The target was the DUF3846 domain-containing protein from Mucilaginibacter sp. JRF.

Target sequence: MHLPKVITGILIDSTKKEINVIQVENTLRAICPLLDCKKIIELKLDGNTLCLDEQGLLDQSLDKKHFRFFEIQFKGNGLVLGKIKNGEFTNVSKSVAWVSERVTFL

Starting nanobody, numbered sequentially along the chain: QVQLQESGGGLVQPGGSLRLSCAASGDITKYVYTGWYRQSPGKQRELVATIVSFRGESHVYSVKGRFTISRENAKNAWYLQMNSLKPEDTGVYYCHARDPDFDHSWGQGTQVTVSS

In silico complex, binder last:
């Protein structure tokens, strides 16, 4: 059995109001807990991928903290990973500073 | 806020198809989310499909492969094509839109009944 790679991402933690570099196994099992979700949504982000709680985008009744990123409010946490290659995420290519400059916690 | 009105619901036999339409009273290009939810008797409202617009890209998201969502900005409308319908698809279908600031708009709902 081949173990999944560990990749570098940037976690936008809306509860703690923190933005940190993290290491995570490149599996949904490892990623979903960071977003406190069962399913993720993946949005293109300038050669990277913004991962979000599916319910946080779509469920208007979900009671989670918000962040604003590129003028759009998102509920819950966000995780910035690299672009998808061969069906897998890659290391984030944006810096913590780049992300932090574009996020407002609400 | 714009007003949303669904159409196209009705009674259909299992295996049939319906196409739902959502007509908006104004410009929909500002909406980040345009989609469809449904509510079956005794259950919570659930997502069926949505189109998410982010940084000039559209991301289509559909819970079931039998359902296809599309959007026509020029007509201020979006649609749900439902194929191979099953009795479990019975419920009230709501069109939904959300702007960048979490202001939600909902239609009144249209009944879909899948029954012999």
């Amino acid at each position: 059995m081949h173990l999944p790679k560990v990749i570098t991402g940037i976690l936008i933690d809306s509860t703690k109001k923190e933005i940190n570099v993290i290491q995570v196994e490149n599996t949904l099992r490892a990623i979903c807990p960071l977003l406190d979700c069962k399913k993720i949504i993946e949005l293109k982000l300038d050669g990277n991928t913004l991962c979000l709680d599916e319910q946080g985008l779509l469920d208007q009744s979900l009671d989670k903290k918000h962040f604003r990123f590129f003028e759009i409010q998102f509920k819950g946490n966000g995780l910035v990973l690299g672009k998808i290659k061969n069906g897998e995420f890659t290391n984030v290519s944006k810096s913590v500073a780049w992300v932090s400059e574009r996020v407002t916690f609400l | 806020q714009v007003q949303l009105q669904e159409s196209g619901g009705g009674l259909v036999q299992p295996g049939g198809s319906l196409r739902l339409s959502c007509a908006a009273s104004g410009d929909i290009t500002k909406y980040v989310y345009t989609g469809w939810y449904r509510q079956s008797p005794g259950k919570q409202r659930e997502l069926v499909a949505t189109i998410v617009s982010f940084r000039g890209e559209s991301h289509v998201y559909s819970v079931k492969g039998r359902f296809t969502i599309s959007r026509e900005n020029a007509k201020n409308a979006w649609y749900l094509q439902m194929n191979s319908l099953k009795p479990e698809d019975t419920g009230v279908y709501y069109c939904h839109a959300r702007d960048p600031d979490f202001d939600h708009s909902w239609g009144q709902g249209t009944q879909v009944t899948v029954s012999s």

All structures and binding changes were computed, and none was checked by experiment.

## Mutant 1

V32->P, in the binder's CDR1, left predicted binding about the same. Proline packed against target I72 as valine had, suggesting that either small nonpolar residue served. Binder Y33 gained contact with I72 while P100 lost it. The starting design remained the reference.

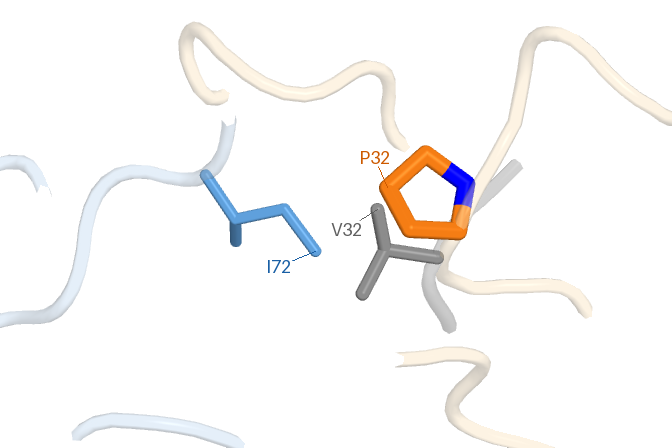
V32->P beside target I72, with the old side chain gray, the new one orange and target residues blue. The close-ups each come from a single predicted structure, whose polar contacts are dashed; some don't hold up in repeat predictions, and the text doesn't count them.

## Mutant 2

H59->I, in CDR2, gave a far poorer predicted binder. Histidine had packed against target L43 and K44 and hydrogen-bonded to the K44 backbone, a bond that an isoleucine side chain cannot make. The mutant could not be placed reliably, so this explanation was tentative.

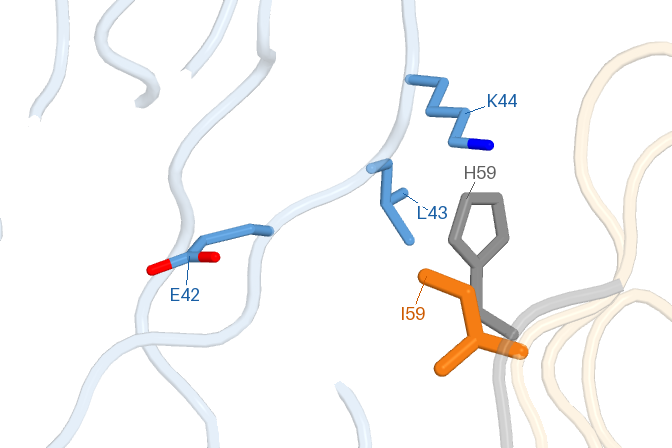
H59->I with target E42, L43 and K44.

## Mutant 3

V32->E was strongly disfavored by the calculation. No dependable binding geometry emerged, but a charge was plausibly costly against target I72, where valine and proline had both fitted.

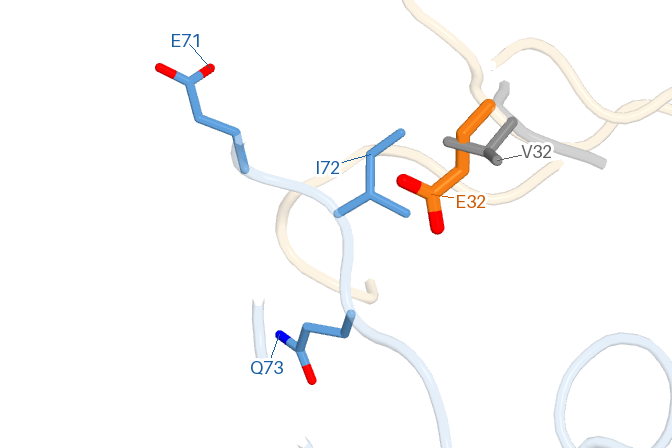
V32->E with target E71, I72 and Q73.

## Mutant 4

With T50->S, in CDR2, predicted binding hardly moved. Neither residue touched the target consistently. Contacts of binder Y33 with target L57 and binder F102 with target H66 disappeared at no evident cost. The reference was unchanged.

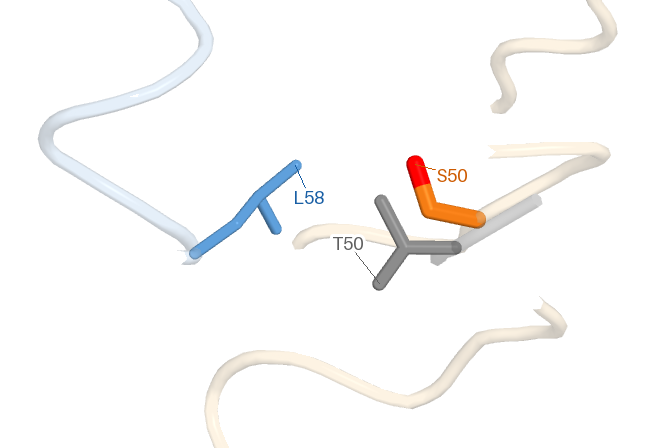
T50->S near target L58.

## Mutant 5

H59->K was predicted to destabilize the complex greatly. Lysine packed against target I41 and formed a salt bridge with E42, but gave up histidine's contacts with L43 and K44. Binder Y37, V52 and F102 also lost packing. The new ion pair apparently could not replace histidine's fit along this target strand.

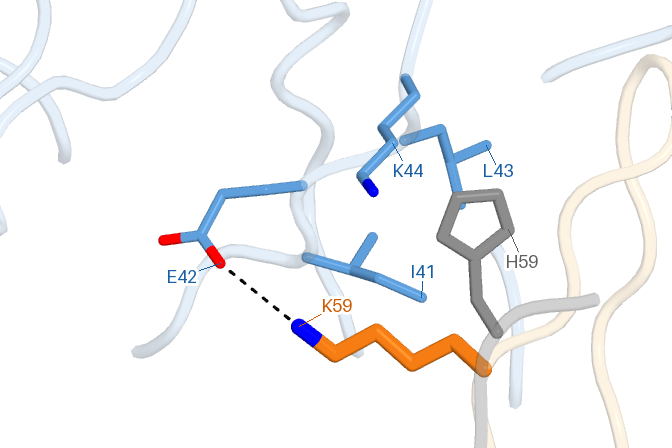
H59->K with target I41, E42, L43 and K44.

## Mutant 6

D103->N, in CDR3, produced a better predicted binder and became the reference. Neither residue made a steady target contact, and binder F102 lost its packing against target F74, so the contacts did not explain the gain. Removing a negative charge may have helped the loop indirectly.

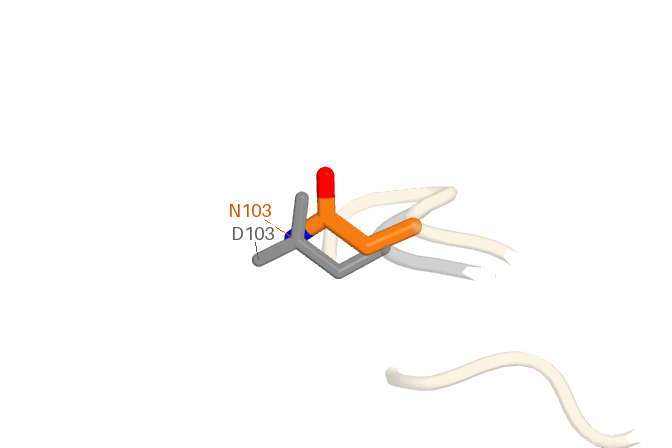
D103->N, with no target residue close enough to draw.

## Mutant 7

The calculation strongly disfavored F102->L, in CDR3. Phenylalanine had spanned target H66, Q73 and K75, whereas leucine reached only Q73, probably being too short to cover the patch. Binder R98 also lost its hydrogen bond to the target Q73 backbone and lay near the like charge of K75, while binder Y37 left target L58.

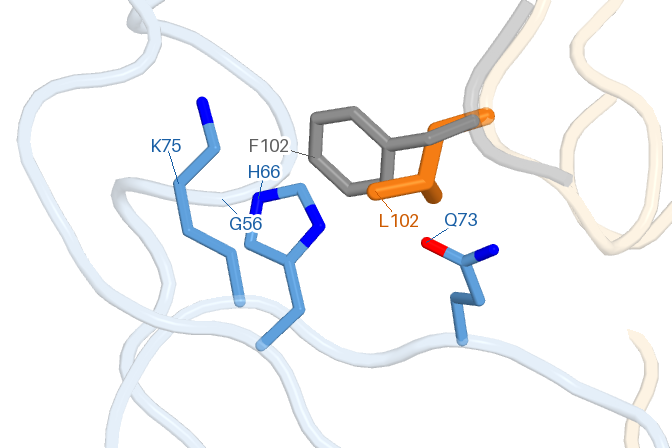
F102->L with target G56, H66, Q73 and K75.

## Mutant 8

Together, S53->Y in CDR2 and H96->V and D101->N in CDR3 were predicted to stabilize the complex, and all were carried into the new reference. Tyrosine, like serine, only grazed target I72. Valine packed against target L58, giving it a nonpolar partner where histidine had made no steady contact. Asparagine replaced a salt bridge to target R68 with a hydrogen bond. Binder R55, R98 and H104 also gained contacts, with target L45, L58 and Q60 respectively. No single mutation could be credited.

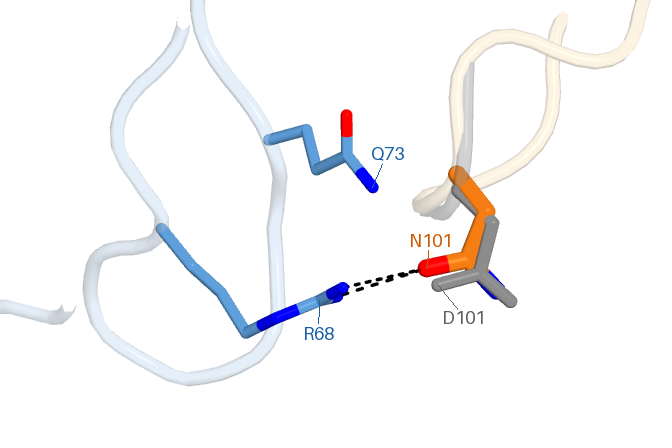
D101->N with target R68 and Q73.

## Mutant 9

Combining H59->E, P100->D and N101->S gave a much poorer predicted binder. Glutamate formed a salt bridge with target K44 but lost histidine's backbone hydrogen bond and L43 packing. In CDR3, aspartate kept proline's contact with target I72 and its backbone bond to Q73, while serine lost the bond to R68. Binder R55 and E57 lost packing too. The earlier H59 mutants made that position a likely contributor, though a charge beside I72 may also have hurt.

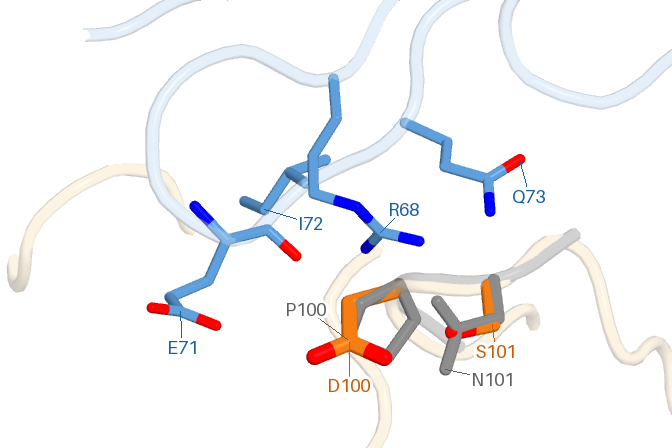
P100->D and N101->S with target R68, E71, I72 and Q73.

## Mutant 10

F54->V, in CDR2, was predicted to destabilize the complex severely. The ring had nestled among target L43, L45, L50, F69, F70, I72 and F74, and valine retained only I72. Binder R55 and E57 also lost packing against target L45 and K44. The smaller side chain presumably left this hydrophobic pocket underfilled.

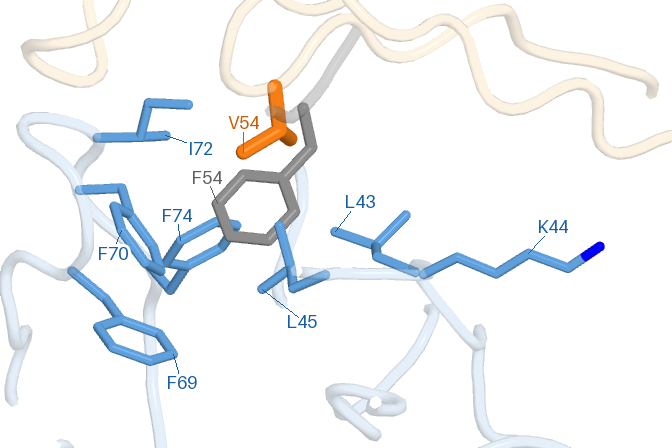
F54->V with target L43, K44, L45, F69, F70, I72 and F74.

## Mutant 11

The combination of Y53->N, N101->R and N103->D was disfavored by the calculation. Position 53 still only brushed target I72. Arginine lost the hydrogen bond to target R68, which might have repelled it. Position 103 stayed out of contact, but restoring aspartate reversed an earlier predicted gain. Binder Y33 left target L57, and binder F102 exchanged target H66 for G56. These effects could not be separated.

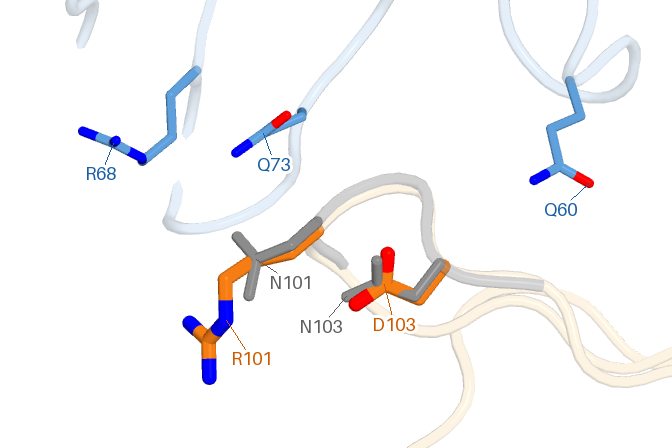
N101->R and N103->D with target Q60, R68 and Q73.

## Mutant 12

F54->M, with R98->K and H104->N in CDR3, made a far poorer predicted binder. Methionine kept target F70, I72 and F74 but lost L43, L45, L50 and F69. Lysine retained arginine's hydrogen bond to the target L57 backbone without its L58 packing. Asparagine still touched target Q60 but no longer hydrogen-bonded to it. Incomplete filling of the pocket, as with F54->V, was a plausible but unisolated cause.

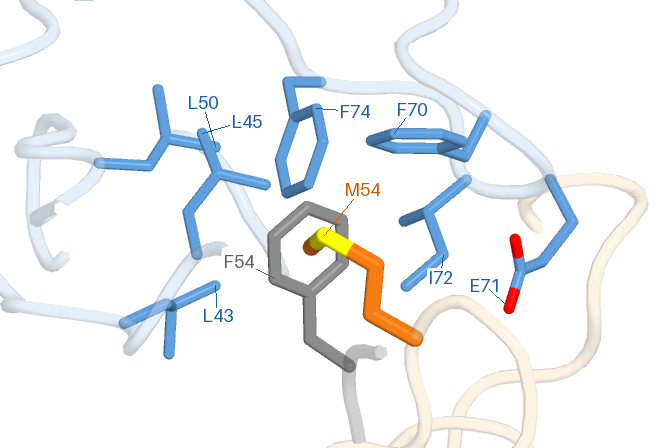
F54->M with target L43, L45, L50, F70, E71, I72 and F74.

## Mutant 13

N101->S alone was essentially neutral in the calculation and was not kept. Serine lost the hydrogen bond to target R68 and only skimmed Q73. That bond therefore seemed dispensable, pointing to H59->E, P100->D or both as the trouble in mutant 9.

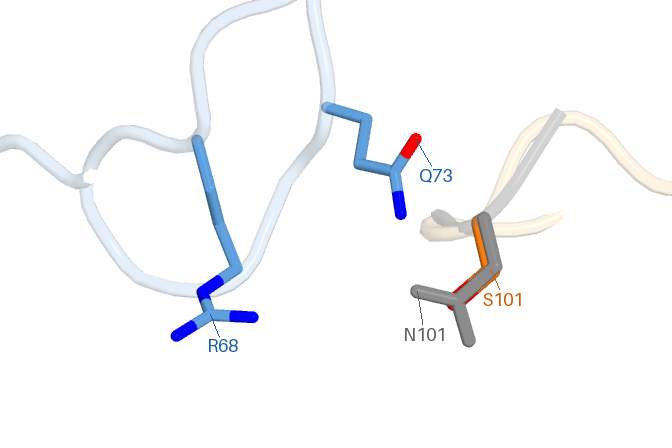
N101->S with target R68 and Q73.

## Mutant 14

R98->Q neither stabilized nor destabilized the modelled complex appreciably, and the reference stood. Glutamine kept the packing against target L58 but lost the hydrogen bond to the L57 backbone, and binder E57 left target K44. Neither arginine's charge nor that bond appeared essential.

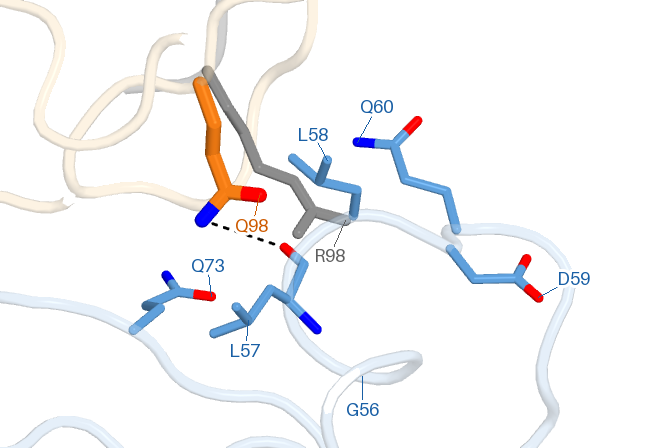
R98->Q with target G56, L57, L58, D59, Q60 and Q73.

## Mutant 15

Y33->I, in CDR1, was favored by the calculation and became the reference. Both residues packed against target L57 and L58, and binder H104 lost its hydrogen bond to target Q60, so the contacts offered no clear reason. A compact aliphatic side chain may simply have fitted these helical leucines better.

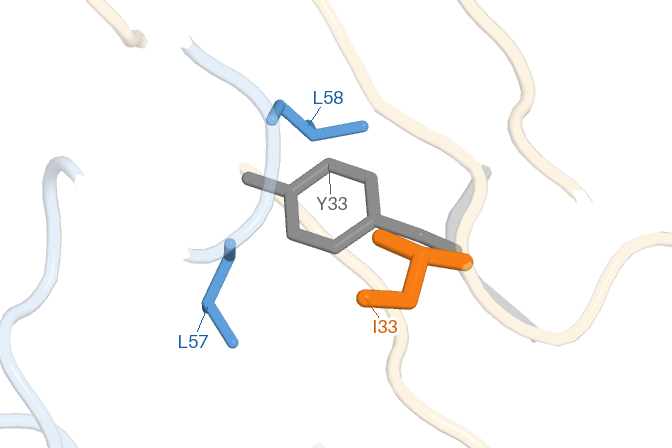
Y33->I with target L57 and L58.

## Mutant 16

I33->K, R98->N and F102->M together were predicted to destabilize the complex. Lysine kept target L57 and L58, reached F74 and hydrogen-bonded to the L57 and Q73 backbones. Asparagine kept L58 packing but lost arginine's bonds to those same backbones. Methionine retained target H66 and K75, lost L57, and added Q60, Q73 and F74. Binder Y37 gained contacts with target Q55 and D59, while binder H104 lost target L58 and binder W106 lost its bond to target Q60. Placing a charge among hydrophobic residues or removing the ring at 102 may have outweighed the new contacts. The mutations were not kept.

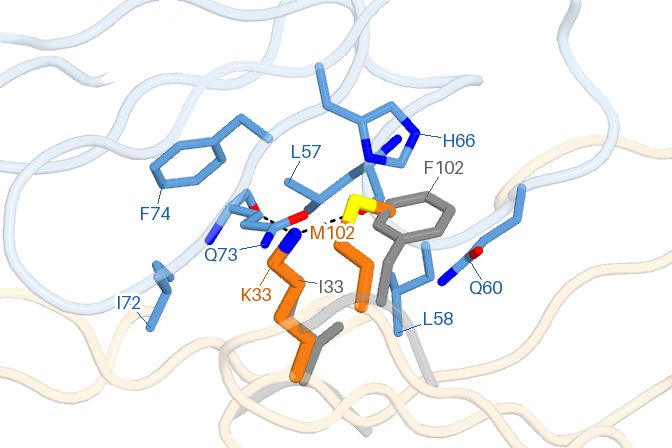
F102->M and I33->K with target L57, L58, Q60, H66, I72, Q73 and F74.

## Final design

Mutant 15 was the best overall and a far better predicted binder than the start, with a confidently modelled interface. It carried Y33->I, S53->Y, H96->V, D101->N and D103->N.

Final sequence: QVQLQESGGGLVQPGGSLRLSCAASGDITKYVITGWYRQSPGKQRELVATIVYFRGESHVYSVKGRFTISRENAKNAWYLQMNSLKPEDTGVYYCVARDPNFNHSWGQGTQVTVSS

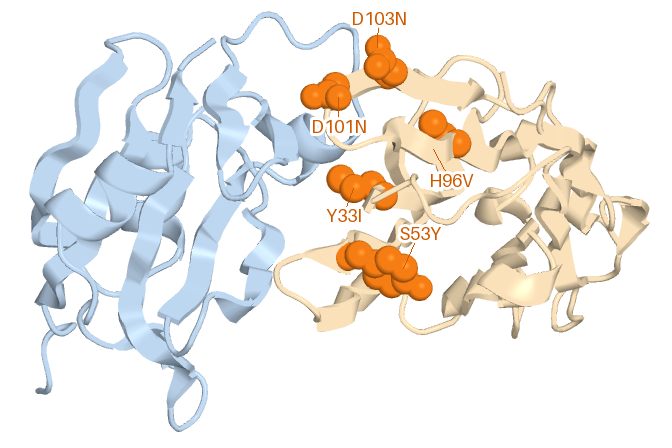
The final complex, with the target pale blue, the binder pale orange and side chains that differ from the start as orange spheres.

The predictions favored keeping binder F54, H59 and F102. Position 54 called for a large aromatic ring in the target pocket lined by L43, L45, L50, F69, F70, I72 and F74. At 59, histidine combined packing against target L43 with a hydrogen bond to the K44 backbone. At 102, phenylalanine was preferred to leucine over target H66 and K75.

Around these, the calculation favored nonpolar packing: binder V32 or P32 against target I72, and binder I33 against target L57 and L58, with binder V96 joining there as part of a favorable combination. Neutral asparagine was preferred to aspartate at binder 103, while binder 50, 98 and 101 each tolerated a smaller polar residue. The changes to avoid, by these predictions, were shrinking the aromatic anchors, putting a charge at 32, and trading H59's backbone hydrogen bond for a salt bridge.